How does a small protein grip a surface that is both oily and highly charged? This site on a bacterial RNA polymerase sigma-70 factor mixes leucines, isoleucines and aromatic rings with lysines, arginines and a few acids. Our binder, a 63-residue miniprotein, meets it with two helices. Every structure and outcome here comes from prediction, and no binding was measured.

The target sequence: MHKRKEDKYFEEILERNKHKIYRICNIYAVPPLEAQDLFQEVVYQIWKSLDSFKSNSSIDTWIYKITINVCLRSKMKLEKNYSKTDRFESIHFTPIEKEIDTSEQEKIKYLKECISALNETDTSLIVLYLDDLSYKEIAVITGLSENHIAVKMKRIRKKIFECITPKIN

The starting binder: NEEEEEIEIEIEELISLRRLLLDWYEDAVEEGDGPEIEKEKRIIIELYEAASRQLEEAIERLQ

Each round changes the baseline, the best design so far. Changed residues are always the binder's, and the partners they touch are the target's. Because changes come in groups, explanations are inferences.

## Round 1: Charges on helix 2

What does K39Q/R42E/E46K do? Predicted binding is about the same. E46 gives up its salt bridge to target K107, which suggests that pairing is dispensable. Position 39 only grazes the target, and 42 makes no lasting contact.

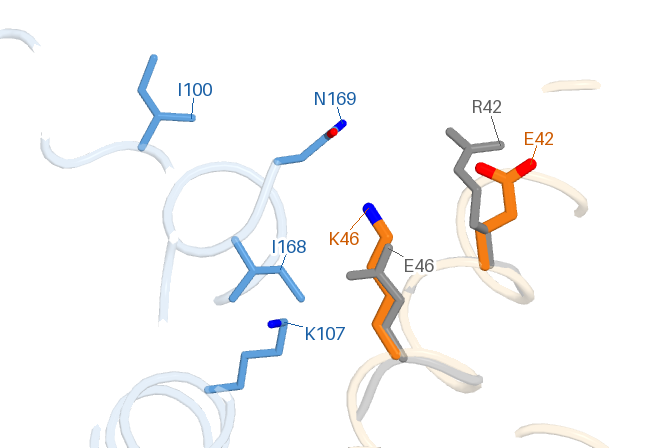
E46K and R42E near target K107, I168 and N169, with old side chains gray, new ones orange and target residues blue. Each close-up shows one of several predicted models, with close polar atoms joined by dashes; the text counts only contacts that most of the models share.

## Round 2: The tryptophan

How does W24D/D27Q/E46M fare? It underperforms badly in silico, with no reliable bound arrangement. In the baseline, W24 lies against target R157, I160 and F161, while D27 pairs with R157. Replacing that large ring with a small acid probably removes a hydrophobic anchor.

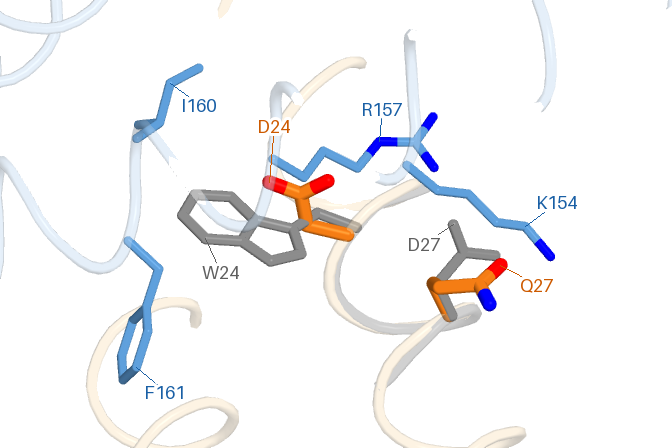
W24D and D27Q, overlaid on the baseline pose, beside target R157, I160 and F161.

## Round 3: Moving glutamates

What about E12R/E40H/L47E? Predicted affinity decreases sharply. R12 faces target R23 with a like charge where E12 made a salt bridge, and H40 loses the pairing with K158. E47 brings a charge against the nonpolar I164, which is probably costly too.

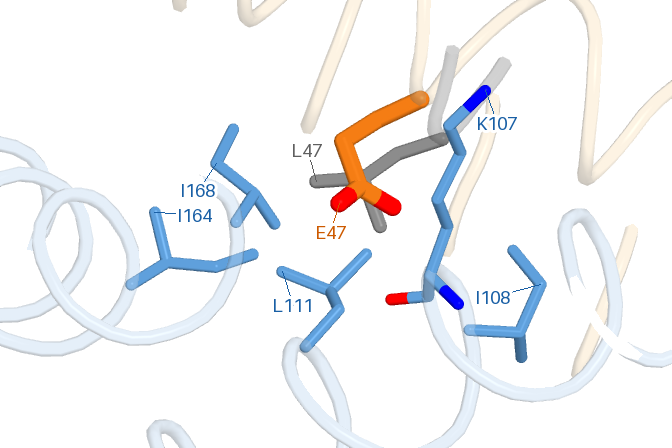
L47E among target K107, L111 and I164.

## Round 4: Along helix 1

Does S16D/L17I/E31D matter? It is predicted to be harmless but no gain. D16 swaps a hydrogen bond to the backbone of target L130 for a salt bridge to R23, though it sits near the acidic D131. I17 loosens contact with L111 and L130, while D31 pairs with both R157 and K158. These effects may cancel.

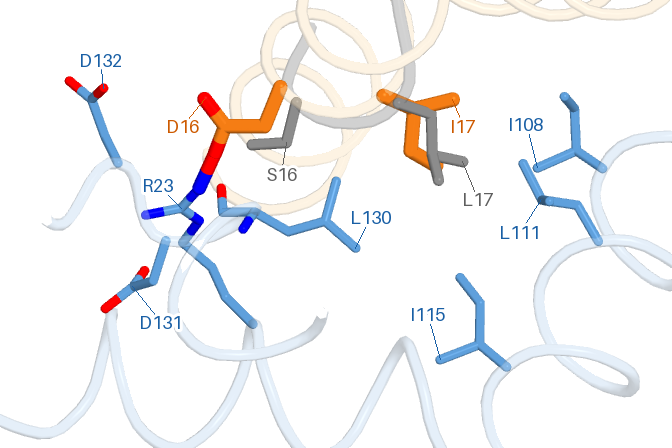
S16D and L17I near target R23, L111, L130 and D131.

## Round 5: Glutamines

Where does R19Q/L21I/L47Q lead? Predicted binding is much weaker. Q19 drops the salt bridge to target D132, and the polar Q47 loses touch with I164. I21 moves against L111, evidently too little to compensate.

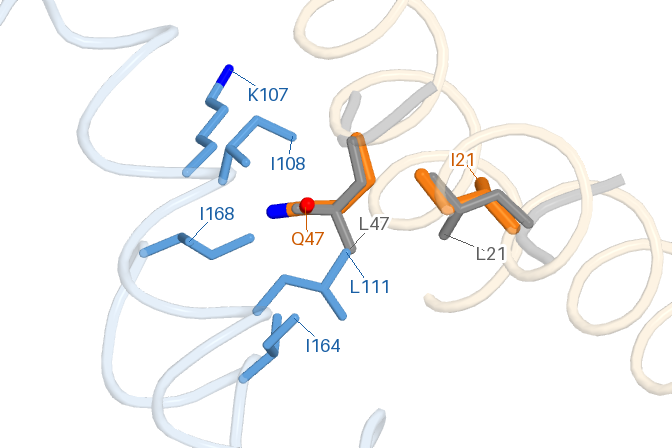
L47Q and L21I near target K107, L111 and I164.

## Round 6: Hydrophobics on helix 1

What comes of L14W/R19F/D23V? It is computed to be strongly unfavorable. W14 gains contact with target I108, but F19 cannot pair with D132 and V23 cannot hydrogen bond to Y129. Added nonpolar surface seems a poor trade for these polar links.

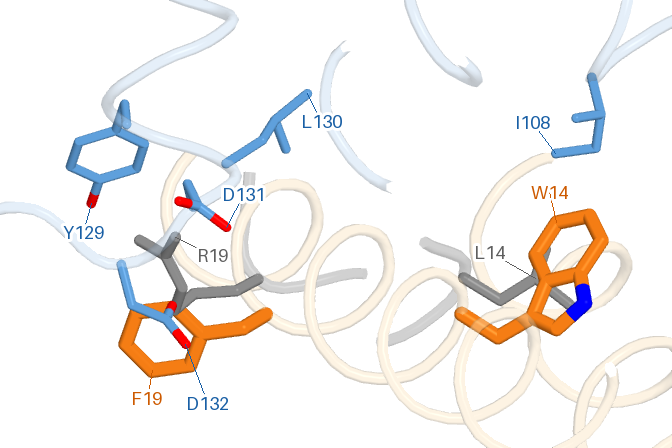
R19F and L14W near target I108, Y129 and D132.

## Round 7: Larger side chains on helix 2

And E46W/A51W/Q54R? This variant underperforms by a wide margin in silico. W46 reaches target I168 and W51 meets I108 and L111, but R54 loses the hydrogen bond to the backbone of E104. Binder W24 also leaves target F161, hinting that the bulk disturbs the fit.

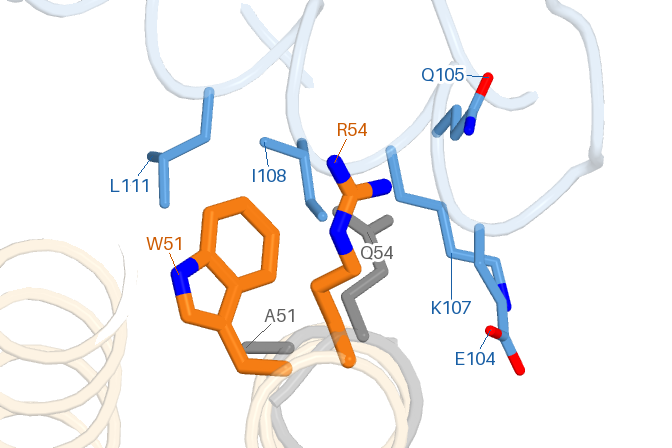
Q54R and A51W beside target E104, I108 and L111.

## Round 8: A tyrosine at 17

What happens with E13Q/L17Y/I43L? Predicted affinity increases, and this becomes the baseline. Y17 keeps the leucine's partners, target L111 and L130, and extends to I27 and I108, plausibly filling a broad hydrophobic patch. Q13 trades a salt bridge with K112 for contact with R23, and L43 rests on F161 and I164. Binder E5 also engages target K18 and H19. No single change can claim the gain.

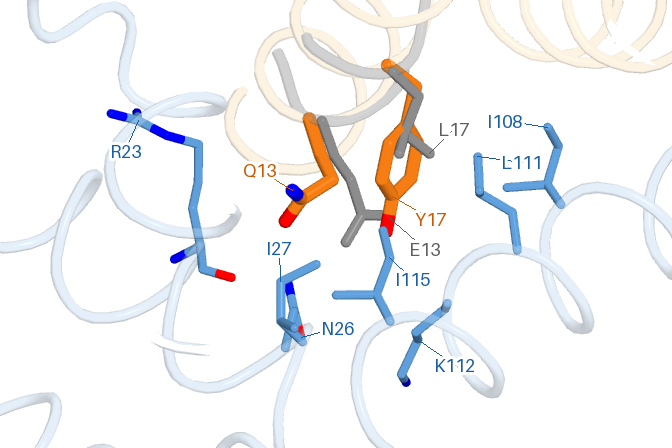
L17Y and E13Q among target R23, I27, I108, L111 and K112.

## Round 9: Aliphatic swaps

Does D23A/L43I/A50I shift anything? Predicted affinity holds steady, so the round 8 design stays. A23 loses the hydrogen bond to target Y129, I43 still meets F161, and I50 keeps the alanine's neighbors. Neither that hydrogen bond nor leucine at 43 looks essential.

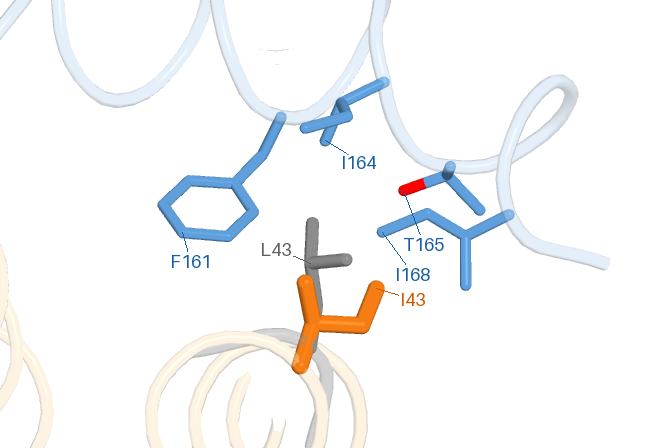
L43I beside target F161, I164 and T165.

## Round 10: Methionines and a ring

How does R19Y/E40M/L47M compare? It is predicted to be very harmful. M47 adds contact with target L111 and I164, but Y19 and M40 give up salt bridges to D132 and K158. Binder E5 also loses its hold, so the cost may spread along the interface.

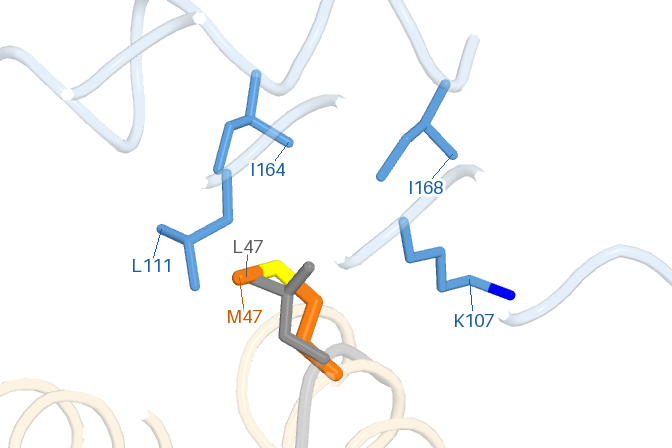
L47M among target K107, L111 and I164.

## Round 11: Two trims and a reversal

What does I9T/E40R/A51G bring? Predicted binding is weaker. The smaller T9 keeps target Y22 but loses H19, and R40 cannot pair with the positive K158. G51 still only brushes I108, though glycine may destabilize the helix.

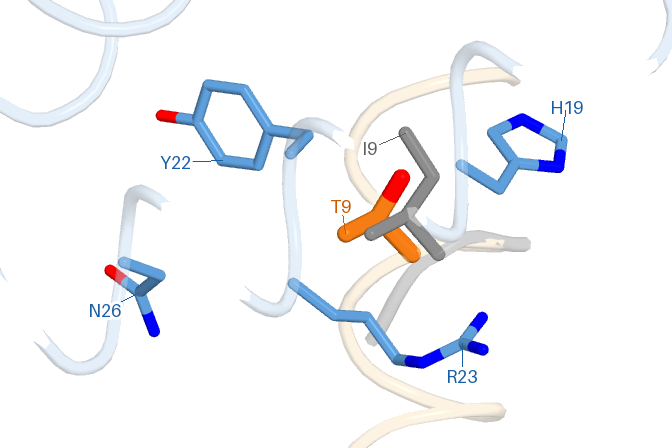
I9T near target H19 and Y22.

## Round 12: Smaller side chains

What follows from S16G/W24F/L47V? It outperforms the baseline in silico and replaces it. F24 retains the tryptophan's partners, target R157, I160 and F161. V47 shifts from K107 to L111, a good match for a nonpolar side chain, while G16 surrenders its hydrogen bond to L130. Binder L21 now reaches target F161, so the smaller residues may together let the helices settle more snugly.

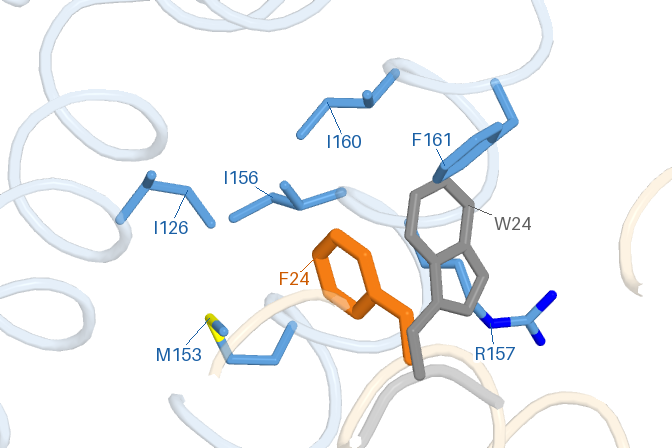
W24F against target R157, I160 and F161.

## Round 13: Rings in place of charges

How does R19F/D27R/E40F turn out? Predicted affinity decreases steeply. F19 has no persistent partner, abandoning target L130 and D132. R27 and F40 still touch R157, but their predecessors' salt bridges to the R157 and K158 patch are gone. Contact alone apparently cannot replace complementary charge there.

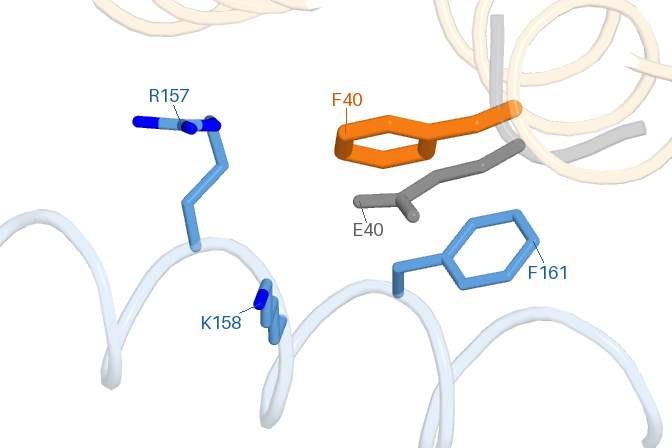
E40F beside target R157, K158 and F161.

## Round 14: Positions 12, 13 and 28

What is the effect of E12V/Q13A/A28G? It is computed to be highly unfavorable. V12 loses the hydrogen bond to target H19 and the salt bridge to R23, and A13 no longer reaches R23. Binder E5 loses its bonds to K18 and H19, suggesting this end of helix 1 loosens. G28, like alanine, only skims R157.

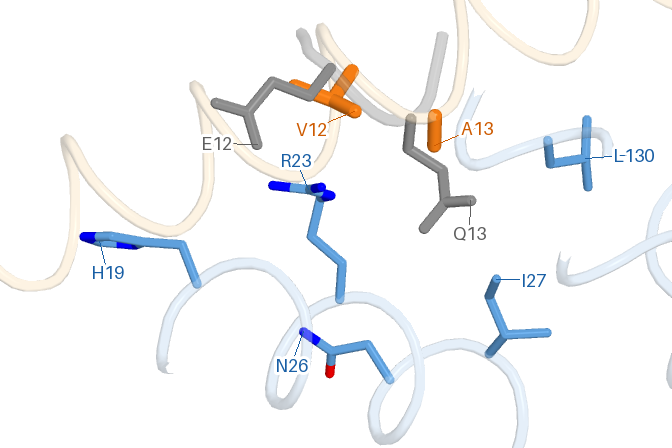
E12V and Q13A near target H19 and R23.

## Round 15: Around the rim

Does E8I/D23L/R53K make a difference? In silico, it runs level with the baseline. I8 gains contact with target H19, L23 lies against Y129 as aspartate did, and K53 stays beside E104 without the salt bridge. These positions seem forgiving.

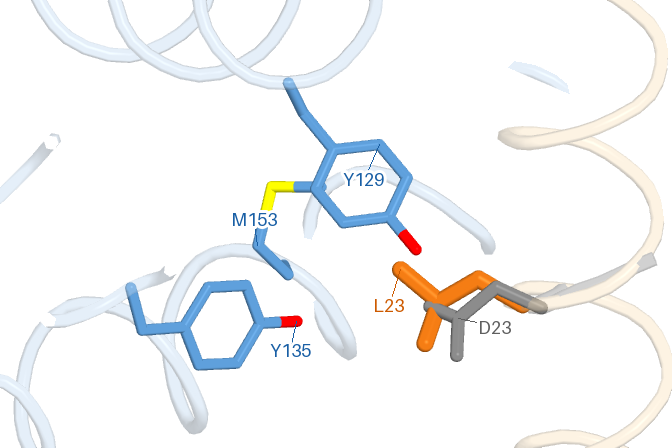
D23L near target Y129 and Y135.

## Round 16: Polar substitutions

What about D23E/E46N/A50R? Predicted binding hardly moves, and the baseline stays. E23 hydrogen bonds to target Y129 and Y135, N46 to K107, and R50 to the backbone of E104. Binder L21 and V47 meanwhile lose their hydrophobic contacts, perhaps offsetting the new bonds.

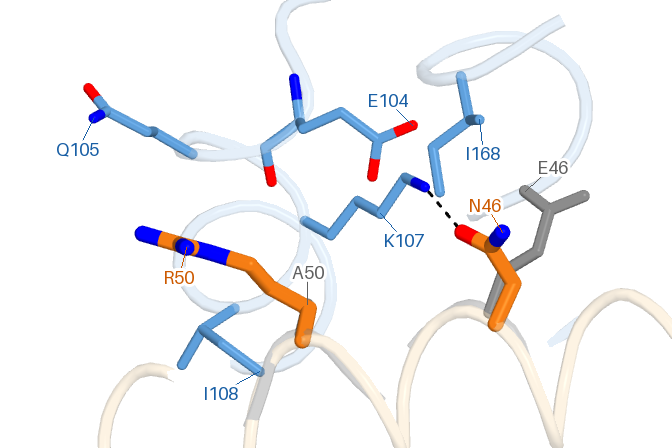
A50R and E46N near target E104, Q105 and K107.

## Round 17: A shorter acid and a ring

How does E8I/E12D/L43F perform? It is predicted to be harmful. D12 keeps the salt bridge to target R23 but loses H19, probably for lack of reach. F43 holds F161, I164 and I168 while dropping T165. I8 merely grazes H19, and it was tolerated in round 15.

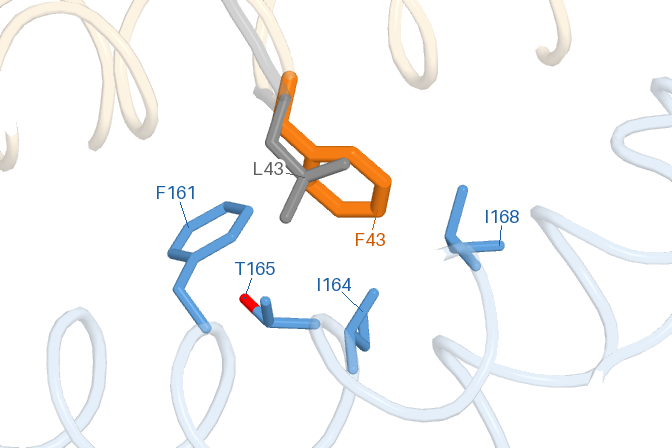
L43F among target F161, I164, T165 and I168.

## What the target wants

The best design is the one from round 12, which carries E13Q/S16G/L17Y/W24F/I43L/L47V and has a confidently predicted interface: NEEEEEIEIEIEQLIGYRRLLLDFYEDAVEEGDGPEIEKEKRLIIEVYEAASRQLEEAIERLQ

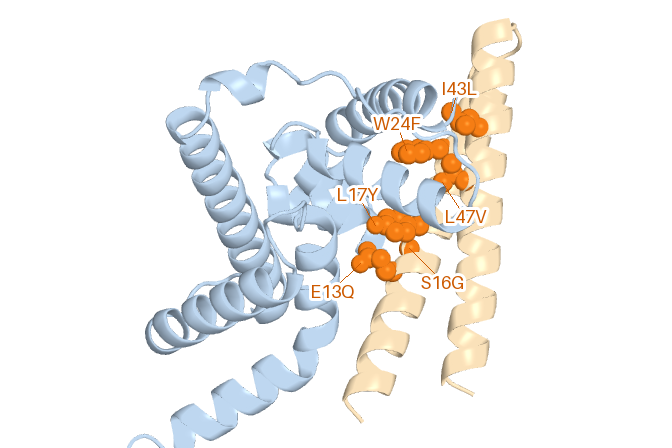
The final complex, with the target pale blue, the binder pale orange and side chains that differ from the start as orange spheres.

The predictions favor a hydrophobic center of well-matched size. Binder Y17 spans target I27, I108, L111 and L130, with the untested L20 alongside on I126, Y129 and L130. An aromatic at 24 and leucine or isoleucine at 43 cover target F161, and a modest aliphatic residue at 47 meets L111.

Around that center, they favor specific charges: binder E12 for target H19 and R23, R19 for D132, and acids at 27, 31 and 40 for R157 and K158. Every variant that replaces E12, R19 or E40 underperforms in silico, though always alongside other changes. Positions 23, 46, 50 and 53 accept more variety.

The predictions argue against polar residues at 24 or 47, positive charges facing the target's arginines and lysines, and bulky rings added at the expense of the polar links.